# Mutating a minibinder against acyl carrier protein

Target, acyl carrier protein: MPETIEERVLKVIAKTQRIPVETVTPQSSFEELGIDSMDSINILFDLESEFEVEIDDEQARHIRYVHEMIAGVTKLLEAKEKASQES

Starting binder: PSAIERALEKLLARFDEETAERLRPVLREIIEEYREIVRRYDLTEDEKEDLRKAIAEKYAPELKEGLNEKQTFKLLRNTMRLMLLVDEEVAREQ

All structures here were predicted, and every effect on binding was inferred from those models rather than measured.

## Candidate 1: K70→Y and F73→L

Both mutations fell in binder helix 4. K70 lay against target R61, while F73 nestled among target I41, D57, A60 and R61.

The predicted effect was strongly negative, and the starting design remained the running best. The candidate could not be placed reliably on the target. Leucine may have underfilled the space occupied by the aromatic ring, but the tyrosine could also have been responsible.

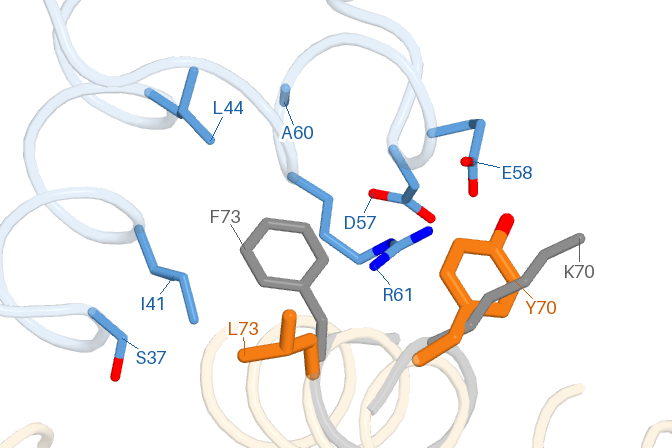
K70→Y and F73→L overlaid on the earlier design's pose near target I41, D57, A60 and R61, with old side chains gray, new ones orange and target residues blue. Here and below, any dashes link polar atoms that lie close in one sampled model; a bond that most other predictions lack is treated as absent in the text.

## Candidate 2: K70→E

This mutation reversed the charge of binder K70, the neighbor of target R61.

Predicted binding was reduced, and the change was dropped. E70 still touched R61, but it brought a negative charge close to target E58. Repulsion between the two carboxylates was the likely cost.

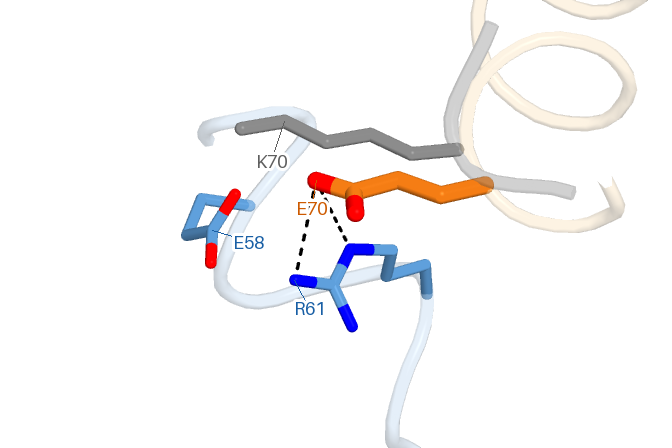
K70→E with target E58 and R61.

## Candidate 3: R77→K and L84→I

In binder helix 4, R77 formed salt bridges with target E48 and D57, hydrogen-bonded to the backbone of target I55, and rested on target I41 and F45. Binder L84 also touched F45.

Predicted binding was much weaker, so neither mutation was kept. Modelling gave no dependable arrangement of the complex. Lysine retains the charge but lacks arginine's broad guanidinium group, which can reach several partners at once. That was a plausible cause, although the branched isoleucine may have contributed.

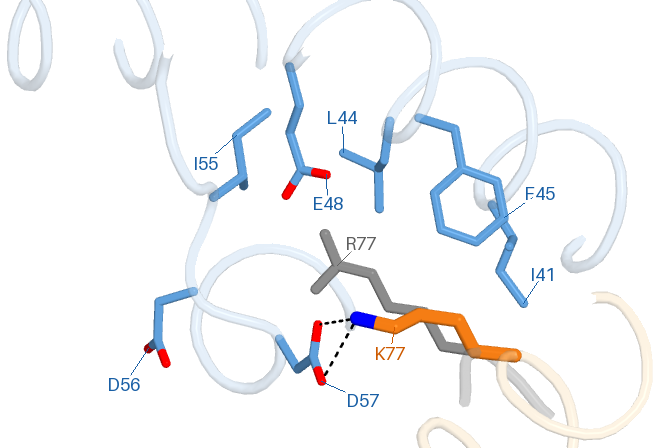
R77→K with target I41, F45, E48, I55 and D57.

## Candidate 4: R77→M

Binder R77 alone was replaced, exchanging the partner of target E48, D57 and I55 for a long, uncharged side chain.

The predicted effect was large and negative, and the starting design stayed in place. Again the binder's position was uncertain. Methionine could in principle cover target I41 and F45, but it cannot form salt bridges or donate a side-chain hydrogen bond, which suggested that arginine's polar network was central.

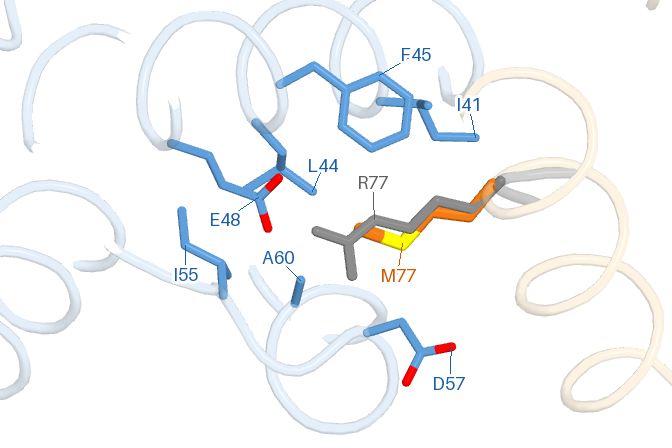
R77→M with target I41, F45, E48, I55 and D57.

## Candidate 5: K58→E and L84→M

Binder K58, in helix 3, had no persistent contact with the target. Binder L84 leaned on target F45.

Predicted binding improved, and this candidate became the running best. Binder E58 stayed clear of the target, and M84 kept the F45 contact. Binder M80 gained a contact with target M38, while binder A56 lost one. Flexible methionine may have fitted the aromatic ring better, but neither mutation was tested alone.

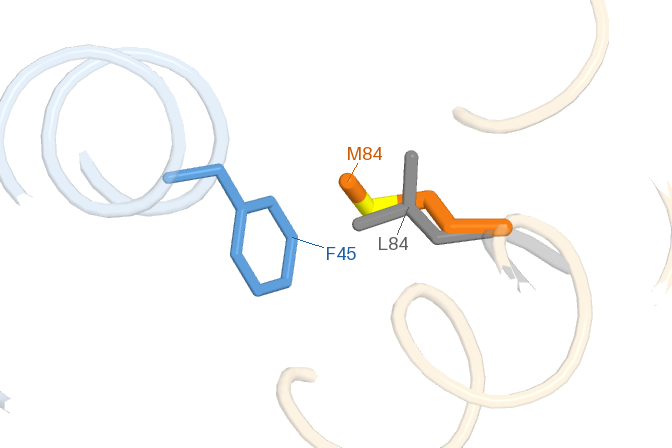
L84→M with target F45.

## Candidate 6: E57→Y

Binder E57, in helix 3, held its negative charge close to that of target D36.

Predicted binding was much stronger, and Y57 joined the running best. The tyrosine hydrogen-bonded to target D36 and lay against target M38. Salt bridges also appeared from binder D46 to target R18 and from binder E69 to target R61. The gain probably came from replacing repulsion with a hydroxyl suited to the carboxylate and a ring suited to the methionine.

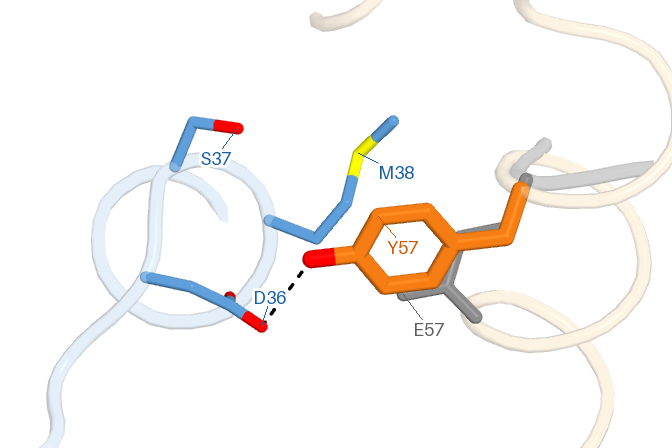
E57→Y with target D36, S37 and M38.

## Candidate 7: E49→Q and E69→D

Binder E49, in helix 3, formed a salt bridge with target R18 and touched target N42, but also sat near the like charge of target D46. Binder E69 paired with target R61.

The predicted effect was positive, and both mutations were carried forward. Q49 kept the N42 contact and hydrogen-bonded to the backbone of target T16. The shorter D69 only grazed R61, and binder D46 lost a backbone hydrogen bond with R18. Relief of repulsion at position 49, together with the new hydrogen bond, may have outweighed the lost salt bridges, though the two mutations were not separated.

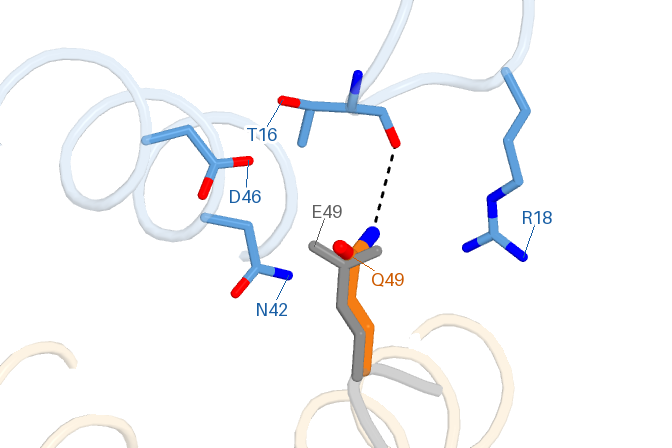
E49→Q with target T16, R18, N42 and D46.

## Candidate 8: Y57→W and R77→Y

Binder Y57 hydrogen-bonded to target D36 and covered target M38. Binder R77 still linked target E48, D57 and I55 while lying on I41 and F45.

Predicted binding was sharply reduced, and candidate 7 remained the running best. W57 lost the hydrogen bond and only brushed M38. Y77 touched target N42 and F45 and hydrogen-bonded to target D46, but made none of arginine's polar links. Binder K74 also lost a salt bridge with target D57, while binder M80 picked up M38. Losing R77 probably mattered, as in candidate 4, but the tryptophan's share was unknown.

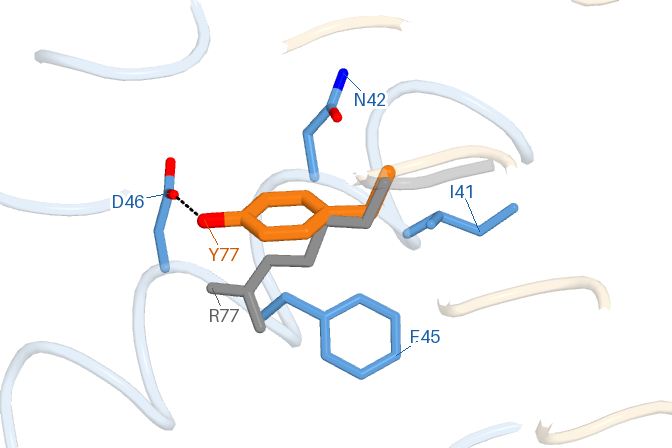
R77→Y with target I41, N42, F45 and D46, the old binder superimposed on the new pose.

## Candidate 9: D16→S and E36→D

Binder D16 sat in a loop and binder E36 in helix 2, neither in regular contact with the target.

Predicted binding was essentially unchanged, and the pair was set aside. The new side chains also lay outside the interface, which probably explained their lack of effect.

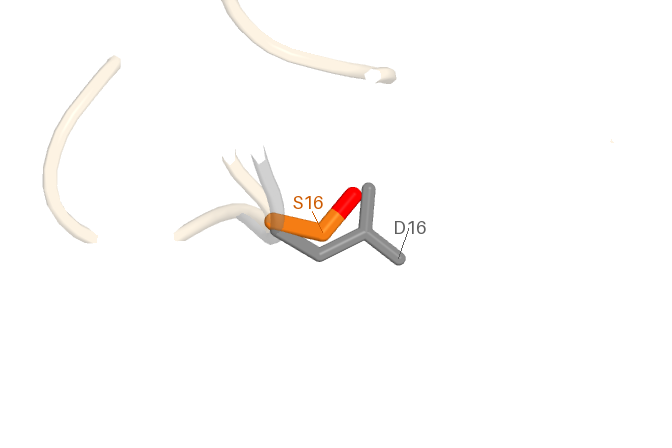
D16→S, with no target residue near enough to draw.

## Candidate 10: L43→M

Binder L43 was a loop residue with no lasting target contact.

The predicted effect was neutral, so the running best kept its leucine. M43 did not engage the target either. The salt bridge from binder D46 to target R18 disappeared without evident cost, hinting that it was dispensable.

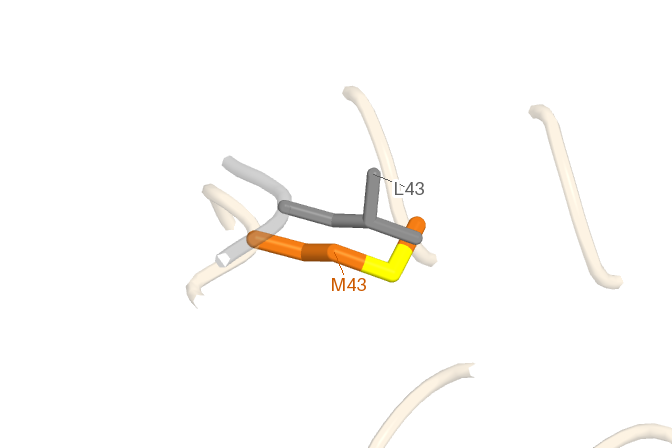
L43→M, with no target residue in drawing range.

## Candidate 11: L51→A and K70→A

Binder L51, in helix 3, was outside the interface. Binder K70 by now only skimmed target E58 and R61.

Predicted binding stayed about the same, and neither alanine was adopted. A51 found no target partner, while A70 rested against R61. A small neutral residue apparently sufficed at position 70.

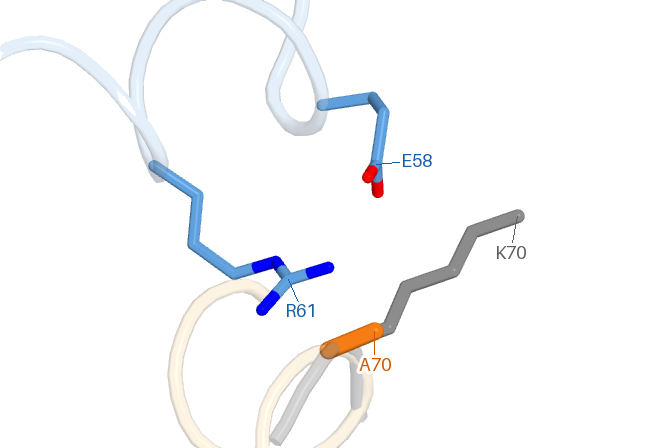
K70→A with target E58 and R61.

## Candidate 12: I4→V and E45→D

These mutations shortened binder I4 in helix 1 and binder E45 in helix 3. Neither residue had a consistent target partner.

There was no appreciable change in predicted binding, and the running best stood. Both replacements stayed off the target. Binder D46 again lost its salt bridge with target R18, seemingly without penalty.

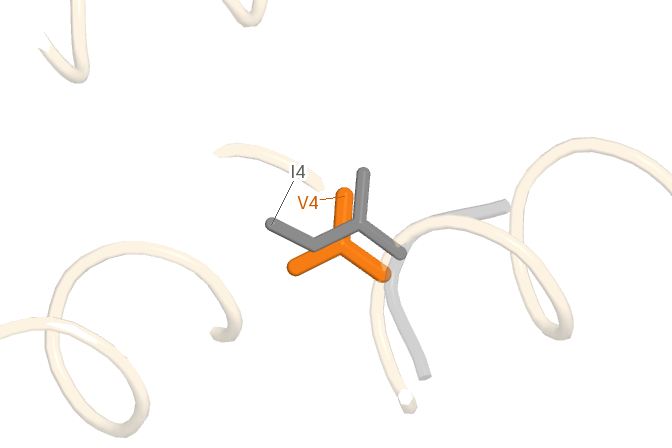
I4→V, with no target residue close enough to show.

## Candidate 13: D46→Y and A56→V

In binder helix 3, D46 lay against target R18 and formed a salt bridge with it. Binder A56 touched target M38.

The predicted effect was negligible, and the mutations were not retained. Y46 kept contact with R18 and hydrogen-bonded to the backbone of target K15, while V56 still touched M38. Binder Q49 switched its hydrogen bond from target T16 to R18. The new interactions appeared to roughly balance those lost.

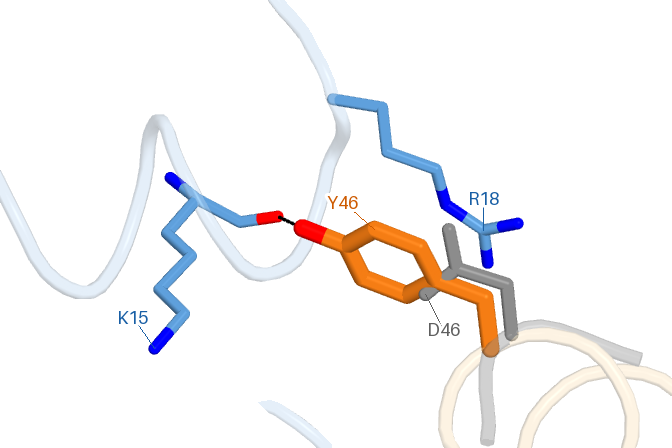
D46→Y with target K15 and R18.

## Candidate 14: R28→E

This mutation reversed the charge of binder R28, a helix 2 residue with no sustained target contact.

Predicted binding was about as before, and R28 was kept. E28 also made no regular contact. Unlike the reversal at position 70, this one presumably lay too far from the target's charges to matter.

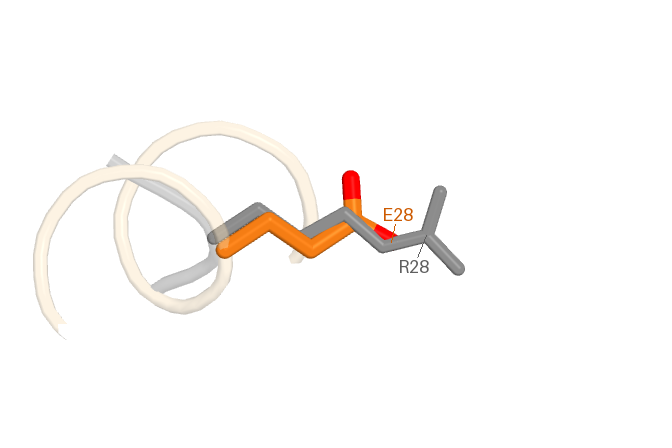
R28→E, with no target residue nearby to draw.

## Candidate 15: K70→A

Binder K70, in marginal contact with target E58 and R61, was now shortened on its own.

Predicted binding was effectively unchanged, leaving the running best intact. A70 again sat against R61. Although tested in a later background, this suggested that candidate 2 had suffered from the added acid more than from the missing lysine.

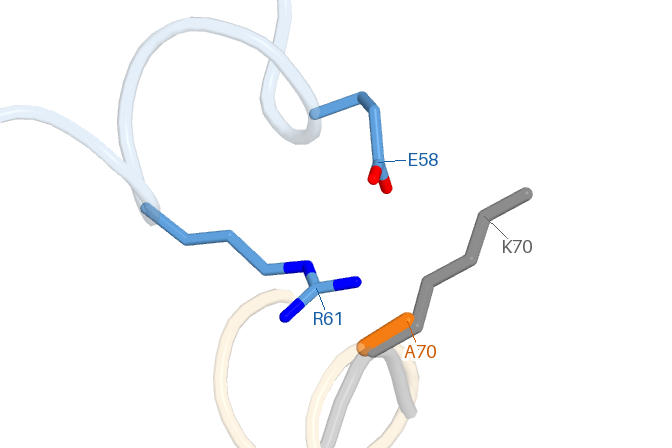
K70→A beside target E58 and R61.

## Candidate 16: K74→H and R81→M

In binder helix 4, K74 formed a salt bridge with target D57, and R81 lay along target F45.

The predicted effect was again neutral, and the pair was not taken up. H74 touched D57 and hydrogen-bonded to it, while M81 maintained the F45 contact. Each probably preserved the useful part of the old interaction: a polar partner for the aspartate and a nonpolar surface for the ring.

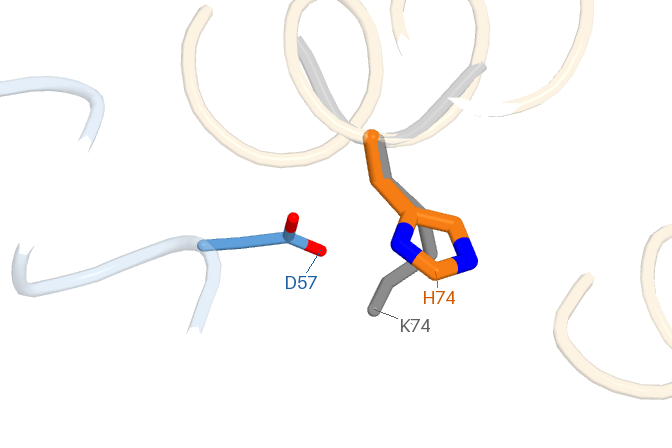
K74→H with target D57.

## The resulting design

Candidate 7 was the overall best, carrying E49→Q, E57→Y, K58→E, E69→D and L84→M. Its predicted binding was much stronger than that of the starting design, and its interface was modelled with confidence.

Final binder: PSAIERALEKLLARFDEETAERLRPVLREIIEEYREIVRRYDLTEDEKQDLRKAIAYEYAPELKEGLNDKQTFKLLRNTMRLMMLVDEEVAREQ

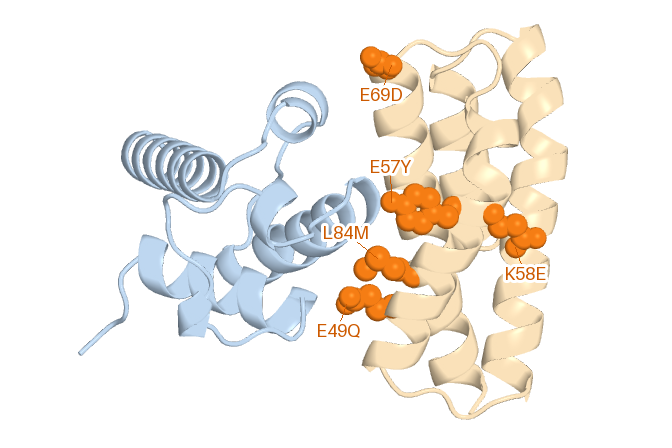
The final complex, with the target pale blue, the binder pale orange and side chains that differ from the start shown as orange spheres.

## What the predictions favor against this target

The predictions favored nonpolar cover over target M38, I41 and F45, with polar partners for the surrounding charges. On binder helix 4, R77 appeared essential, reaching target E48, D57 and the I55 backbone; every candidate that replaced it had much weaker predicted binding. F73, L76, M80, R81 and M84 supplied the nearby packing. Keeping F73 aromatic looked prudent, though it was never changed alone. Histidine at 74 and methionine at 81 were tolerated together.

On binder helix 3, the clearest gain came from tyrosine at 57, which suited both target D36 and M38. Neutral glutamine at 49 belonged to another favored candidate. Binder K53 paired with target D36 and D39, and binder D50 with target R18, although neither was varied. Positions 46 and 56 accepted tyrosine and valine together.

The models argued against placing acids beside the target's own: at binder position 57 near D36, at 70 near E58, and probably at 49 near D46. Candidates that changed only residues outside the interface left predicted binding about the same.